An aspartate on a helix, with leucines and an isoleucine nearby, marked this site on an anti-sigma factor from Rhodococcus. The binder was a nanobody, numbered sequentially here. All structures and binding effects were computed, so even plausible ones remain unmeasured predictions.

Target: MPSAPEPEPGGAGIPTTLSVPALHAQLPVVRMLTEMVAMHSGCTLDQVSDLKLAVDQICTLLIDAAAPASEITCRFHGGREVFDIEVTATTVRPWRPAPDSLDWRIVELLADTVSASETPSPNGETAESTVKLSIGMPA

Starting nanobody: QVQLQESGGGLVQAGGSLRLSCAASGNSEAIALMGWYRQAPGKEREFVAAINATGRTIYADSVKGRFTISRDNAKNTVYLQMNSLKPEDTAVYYCASIGSGYWGQGTQVTVSS

Folding the sequences together gives this model.
Amino acid sequence: MPSAPEPEPGGAGIPTTLSVPALHAQLPVVRMLTEMVAMHSGCTLDQVSDLKLAVDQICTLLIDAAAPASEITCRFHGGREVFDIEVTATTVRPWRPAPDSLDWRIVELLADTVSASETPSPNGETAESTVKLSIGMPA
Amino acid sequence: QVQLQESGGGLVQAGGSLRLSCAASGNSEAIALMGWYRQAPGKEREFVAAINATGRTIYADSVKGRFTISRDNAKNTVYLQMNSLKPEDTAVYYCASIGSGYWGQGTQVTVSS
Repeated sequence: MPSAPEPEPGGAGIPTTLSVPALHAQLPVVRMLTEMVAMHSGCTLDQVSDLKLAVDQICTLLIDAAAPASEITCRFHGGREVFDIEVTATTVRPWRPAPDSLDWRIVELLADTVSASETPSPNGETAESTVKLSIGMPA
Repeated sequence: QVQLQESGGGLVQAGGSLRLSCAASGNSEAIALMGWYRQAPGKEREFVAAINATGRTIYADSVKGRFTISRDNAKNTVYLQMNSLKPEDTAVYYCASIGSGYWGQGTQVTVSS
């Protein structure tokens, strides 16, 4: 029977996951958890401020496209050199950012890398839409 | 509450330079993403540049290579260095706290030919 790997010293390696209804009223909970996890992972106060804005904007875009009664899921992972956030929602159609929009350029400004992807449902009426962002951790 | 105060506008000849300043007050989250917009007479307000809390920047295509946004977090001040100014840069320039929705009163920049 394989053992689960032990957590790394310093808390790295085990992601924190939050799922809430895909509603704008849930954004304060998402922002508060983003702040707590980013700070515990060693992000600077400036990085935490940028991440909270990025997550808020990403969630707003996804919630606006979300299927009724769906959830938005945020996964936070603090590694030694990189802090990652992945936001996933079920959207009523395949969602993708308008690549030259100011809204998306602002998201790209707030993180070192940002990408979006989608996996259509088998019936093609919805999709799992994901935005992933990362920042480099201080040395 | 965020308060924003622009300074540094004025009259300059084409090809000249100006440096705008925006003194900001507010909590660090509210002023993390700062930017400049401008509005020429008879036109809609348009985006010029933005800077995040860690110093990353974006620019409107019309000003890229000529304008530089920067910040001094110790002074809570954002700057816009405007070089190679053209008459089409004539506008009221506004400092903004992007995401939190606050605006300064604006400073006039006039570029004469």

The nanobody's CDR2 lay across the target's D50 and L109, CDR1 reached the target's K52 and I106, and framework F47 met the target's L102. Replacements were made in the nanobody, always on the baseline, the best design so far.

## Design 1

A32H replaced a CDR1 alanine that grazed the target's S49, D50 and L53. T54Y replaced a CDR2 threonine that contacted the target's D46 and Q47 and hydrogen-bonded to D50. This binder was predicted to bind far less avidly than the start. No reliable pose emerged, leaving the cause open.

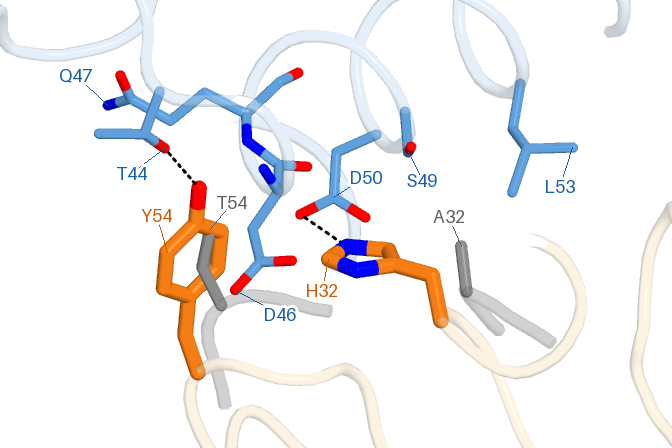
T54Y and A32H near the target's D46, Q47, D50 and L53, with old side chains gray, new ones orange and target residues blue. The close-ups each come from a single predicted structure, whose polar contacts are dashed; some don't hold up in repeat predictions, and the text doesn't count them.

## Design 2

N52S shortened a CDR2 asparagine that hydrogen-bonded to the target's D50 and L109 backbone. It probably left the binder holding much more tightly, and became the baseline. Serine kept the D50 bond and contact with L109, while the nanobody's R56 gained a salt bridge to D50. The smaller residue may have given that arginine room.

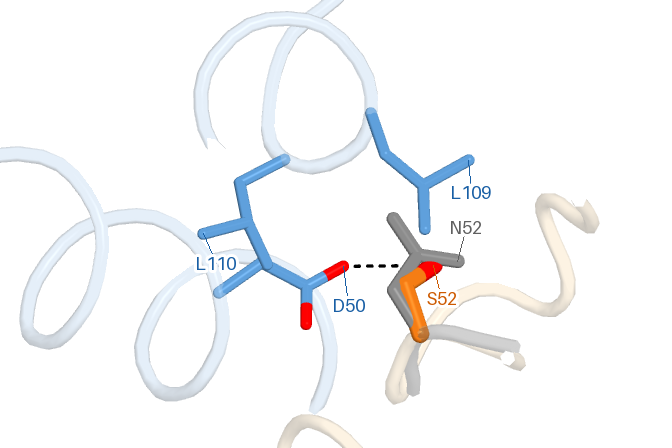
N52S with the target's D50, L109 and L110.

## Design 3

S28A, L33I and Y59L replaced residues that, respectively, brushed the target's S49, rested on L53 and I106, and brushed R105. Together they were predicted to reduce affinity sharply. I33 also reached the target's L110, and L59 made a backbone hydrogen bond to R105, so the contacts did not explain the loss.

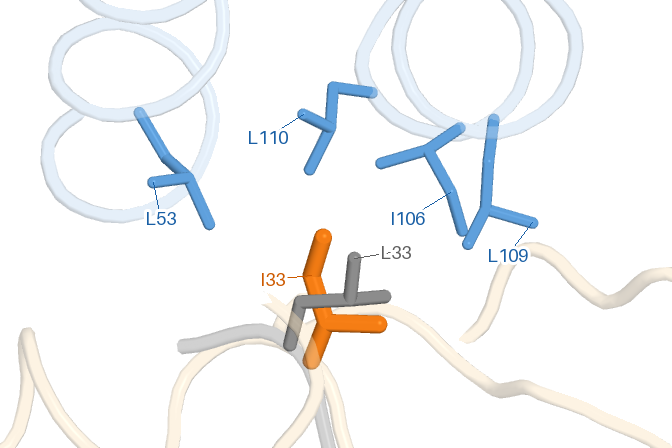
L33I with the target's L53, I106, L109 and L110.

## Design 4

R56H replaced the CDR2 arginine that formed salt bridges with the target's D50 and D112 and lay against L109 and A111. Computed binding was weaker than the baseline's. Histidine hydrogen-bonded to the target's D112 and L109 backbone, but being mostly neutral, it presumably could not replace the charge pairing.

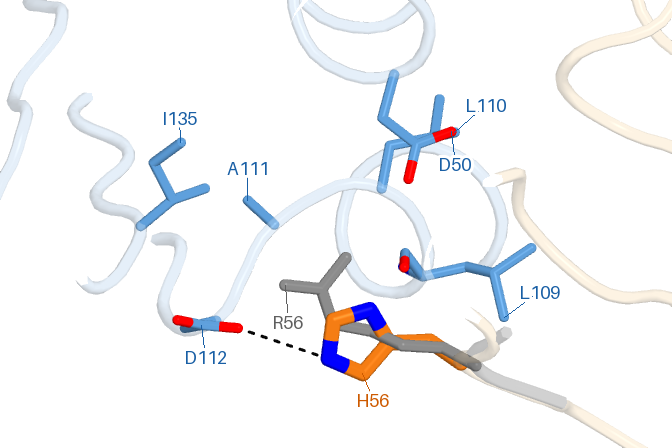
R56H with the target's D50, L109 and D112.

## Design 5

T54Q and R56Y changed the threonine bonded to the target's D50 and the arginine bridging D50 and D112. Binding was expected to fall far below the baseline. Glutamine preserved the threonine's contacts, whereas tyrosine retained only the target's L109, making the lost salt bridges the likelier cause.

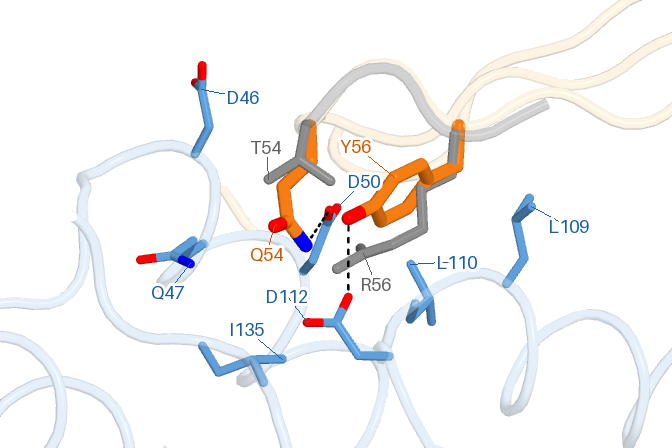
T54Q and R56Y with the target's D46, D50, L109 and D112.

## Design 6

A30D replaced a CDR1 alanine without lasting target contact, and G99N a CDR3 glycine that skimmed the target's L53. This binder was predicted to bind more avidly and became the baseline. N99 settled against the target's L53 as the nanobody's L33 left it, while D30 made no persistent contact. The new packing may have helped, but neither replacement was tested alone.

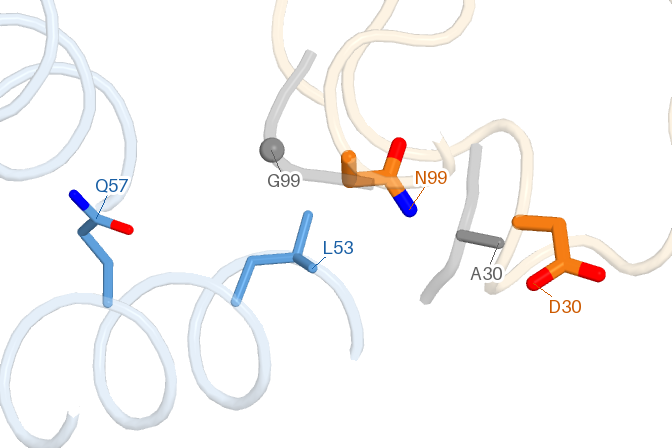
G99N and A30D with the target's L53 and Q57.

## Design 7

R56W replaced the arginine paired with the target's D50 and D112, and I58L a CDR2 isoleucine lying on R105 and L109. The pair probably loosened binding greatly. Tryptophan hydrogen-bonded to the target's D50, but the salt bridges vanished, and the nanobody's S52 and L58 both lost L109. S52 also lost its D50 bond, suggesting that the bulky ring disturbed the loop.

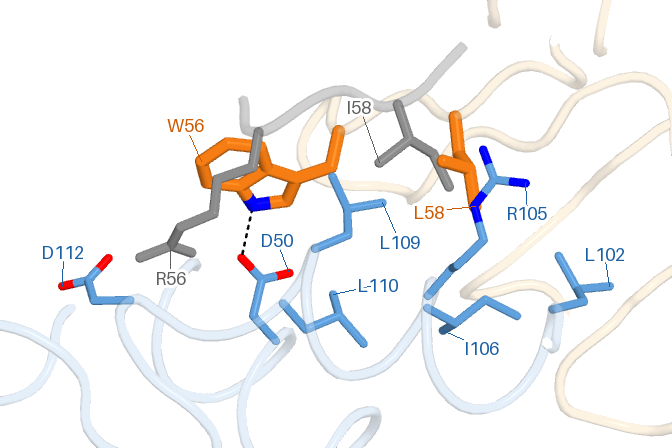
R56W and I58L with the target's D50, R105, L109 and D112.

## Design 8

R56V put a short, branched residue where arginine spanned the target's D50 and D112. It was predicted to be strongly affinity-reducing. No dependable pose was found, though valine could hardly have paired with either carboxylate.

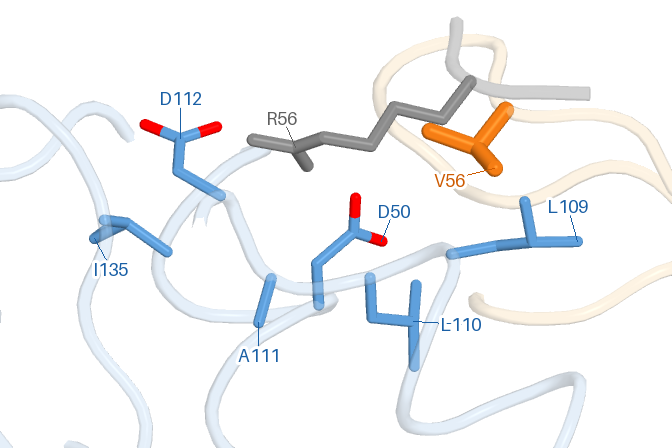
R56V with the target's D50, L109 and D112.

## Design 9

E29F, L33F and S52A replaced, respectively, a salt bridge partner of the target's K52, a leucine on I106, and the serine bonded to D50. Modelled binding was far weaker than the baseline's. F29 lay against the target's R31, K52 and L53, and F33 against I106 and L109, while A52 made only glancing contact. The added packing apparently did not repay the lost polar bonds.

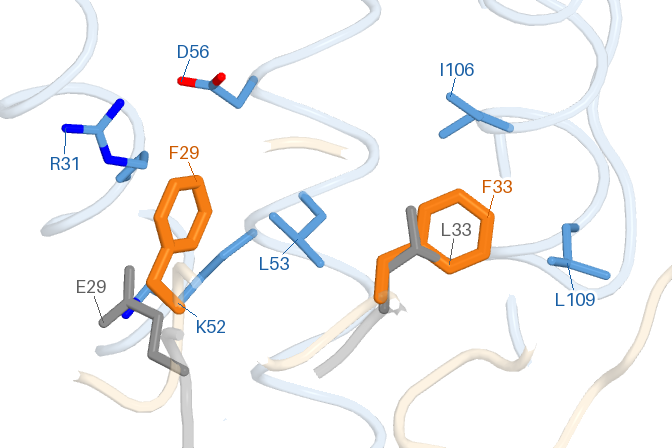
E29F and L33F with the target's R31, K52, L53, I106 and L109.

## Design 10

S52Y enlarged the serine that sat against the target's D50 and L109. Binding was expected to decrease steeply. The variant had no trustworthy pose; a ring probably could not fit where serine had outdone even asparagine.

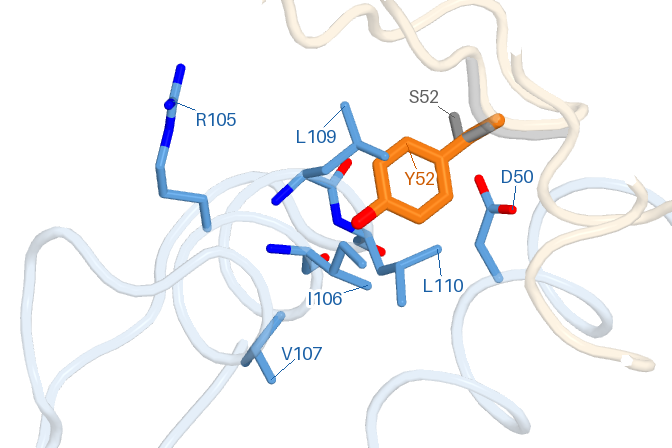
S52Y, laid onto the baseline's pose, with the target's D50, I106, L109 and L110.

## Design 11

I58R introduced a charge where isoleucine rested on the target's R105 and L109. This binder was predicted to bind less avidly. The arginine lay close to the target's R105 and lost L109, while the nanobody's F47 and Y59 lost their contacts with L102 and R105. Repulsion between like charges was a plausible cause.

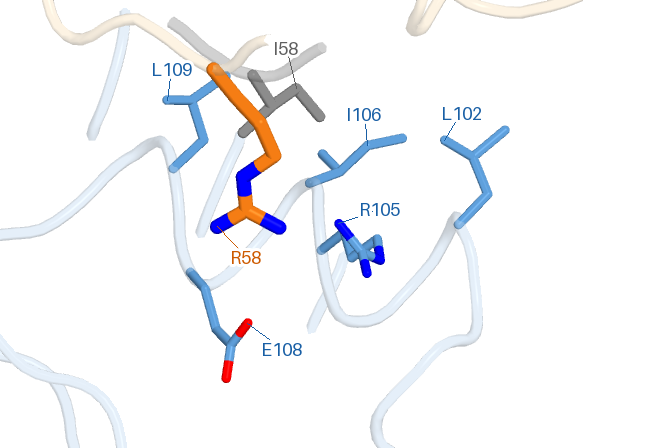
I58R with the target's L102, R105 and L109.

## Design 12

N99G restored glycine where asparagine met the target's L53, and S100D replaced a CDR3 serine with no stable contact. They probably left binding about as tight, and the baseline stood. The nanobody's A32 and L33 took up the target's L53, perhaps offsetting losses that included the salt bridge to K52. N99 therefore looked dispensable, at least here.

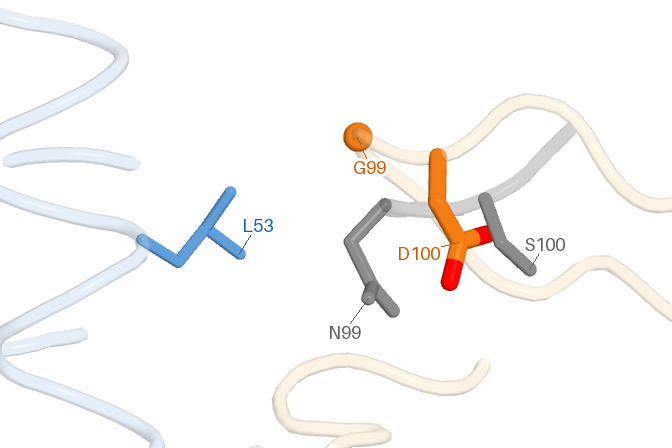
N99G and S100D with the target's L53.

## Design 13

R56M replaced the arginine linking the target's D50 and D112 with a long, uncharged residue. The predicted loss of affinity was large. Methionine kept only the target's L109, suggesting that length without charge was insufficient.

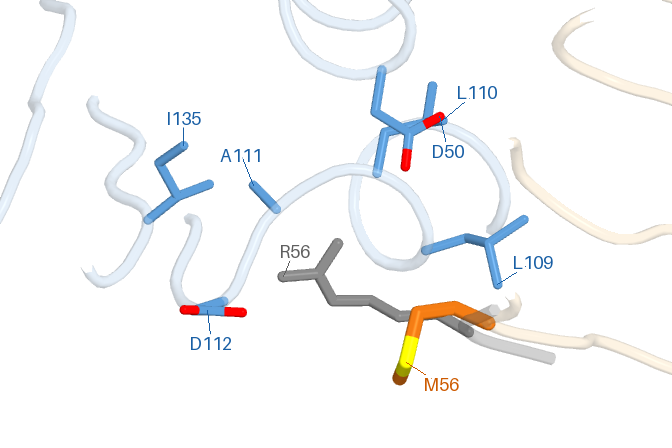
R56M with the target's D50, L109 and D112.

## Design 14

G55S, R56K and I58L changed three CDR2 residues: a glycine without steady contact, the arginine on the target's D50 and D112, and the isoleucine on R105 and L109. Computed binding was stronger, and this became the baseline. K56 kept the salt bridge to the target's D112 but not to D50, L58 preserved the isoleucine's contacts, and S55 added none. The retained charge probably made lysine acceptable, but the contacts did not explain the gain, and no single replacement could be credited.

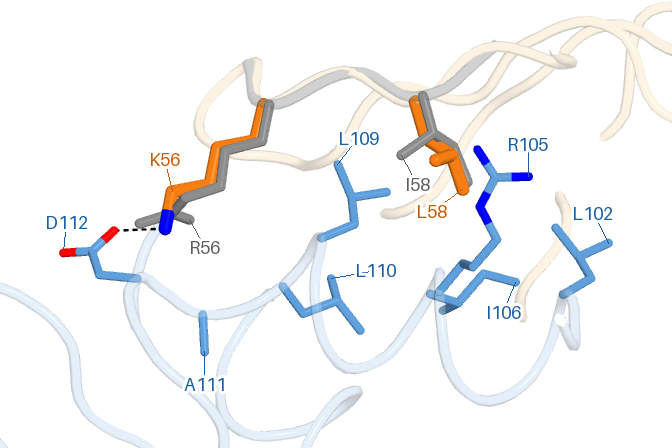
R56K and I58L with the target's R105, L109 and D112.

## Design 15

E29M replaced the glutamate paired with the target's K52, and Y59E a tyrosine whose backbone bonded to R105. Binding was expected to stay roughly level, and neither was kept. M29 lay along the target's S49, K52 and L53. E59 only grazed the target's R105, which gained a salt bridge from the nanobody's D61, possibly compensating for the lost bonds.

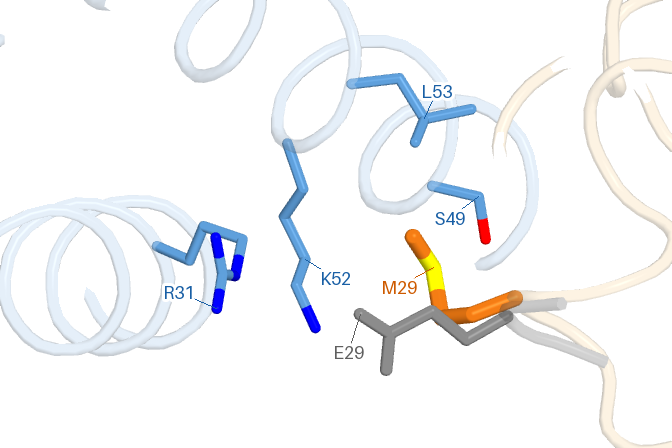
E29M with the target's S49, K52 and L53.

## Design 16

L33I replaced the leucine on the target's I106, and T54W the threonine against D46, Q47 and D50. This binder was predicted to bind far less avidly. I33 shifted to the target's L53 and L110, and W54 lost both backbone and side-chain hydrogen bonds to D50. That loss seemed costly, although L33I had also featured in an earlier steep decline.

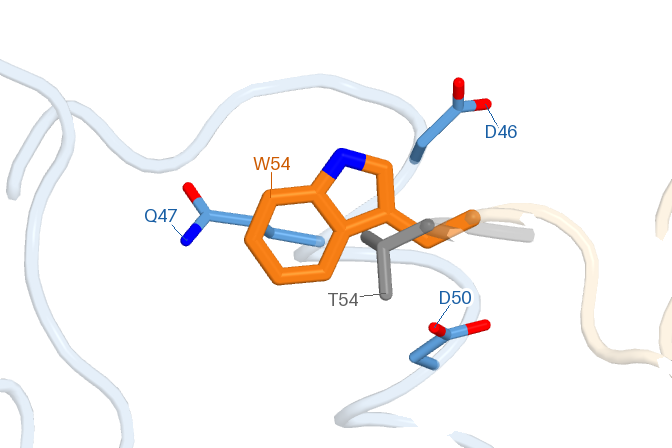
T54W with the target's D46, Q47 and D50.

## Design 17

T54R replaced the threonine bonded to the target's D50, and N99Y the asparagine on L53. They probably left binding about as tight, and were not adopted. R54 kept the backbone bond to the target's D50 and formed salt bridges with D50 and D112, while Y99 stayed on L53. A long residue could apparently fit at 54, though the extra charge pairs brought no net gain in this combination.

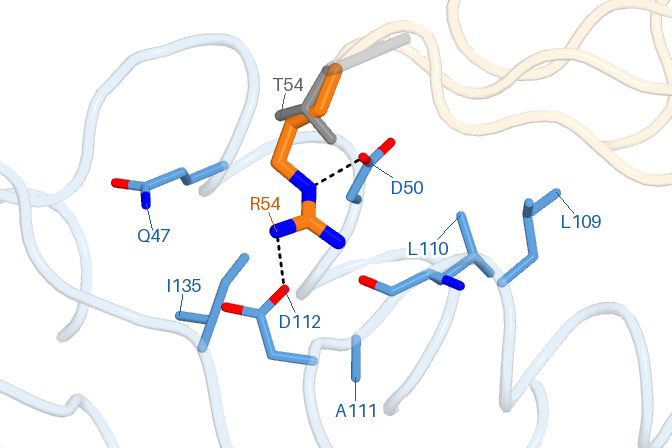
T54R with the target's Q47, D50, L110 and D112.

## What the target wanted

Design 14 was the best overall, predicted to bind far better than the start, with a confidently modelled interface. It carried A30D, N52S, G55S, R56K, I58L and G99N.

Final nanobody: QVQLQESGGGLVQAGGSLRLSCAASGNSEDIALMGWYRQAPGKEREFVAAISATSKTLYADSVKGRFTISRDNAKNTVYLQMNSLKPEDTAVYYCASINSGYWGQGTQVTVSS

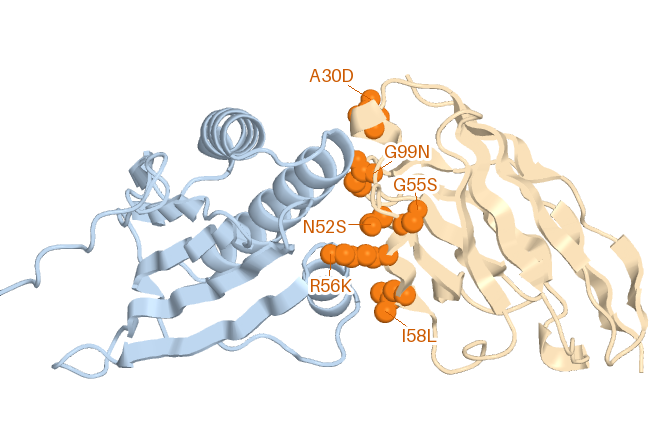
The final complex, with the target pale blue, the nanobody pale orange and side chains differing from the start as orange spheres.

The predictions favored a CDR2 built around the target's D50, with hydrogen bonds from a small serine at nanobody position 52, threonine at 54, and the backbone of 53 and 54. They favored arginine or lysine at 56 to reach the target's D112, and isoleucine or leucine at 58 over R105 and L109. The nanobody's L33 and F47 covered the target's I106 and L102, while positions 29, 59 and 99 appeared more forgiving.

They disfavored bulk at nanobody position 52, an uncharged residue at 56, and arginine at 58 beside the target's R105. Aromatic rings at 54 and replacements of L33 also fared poorly, though they were tried only alongside other changes.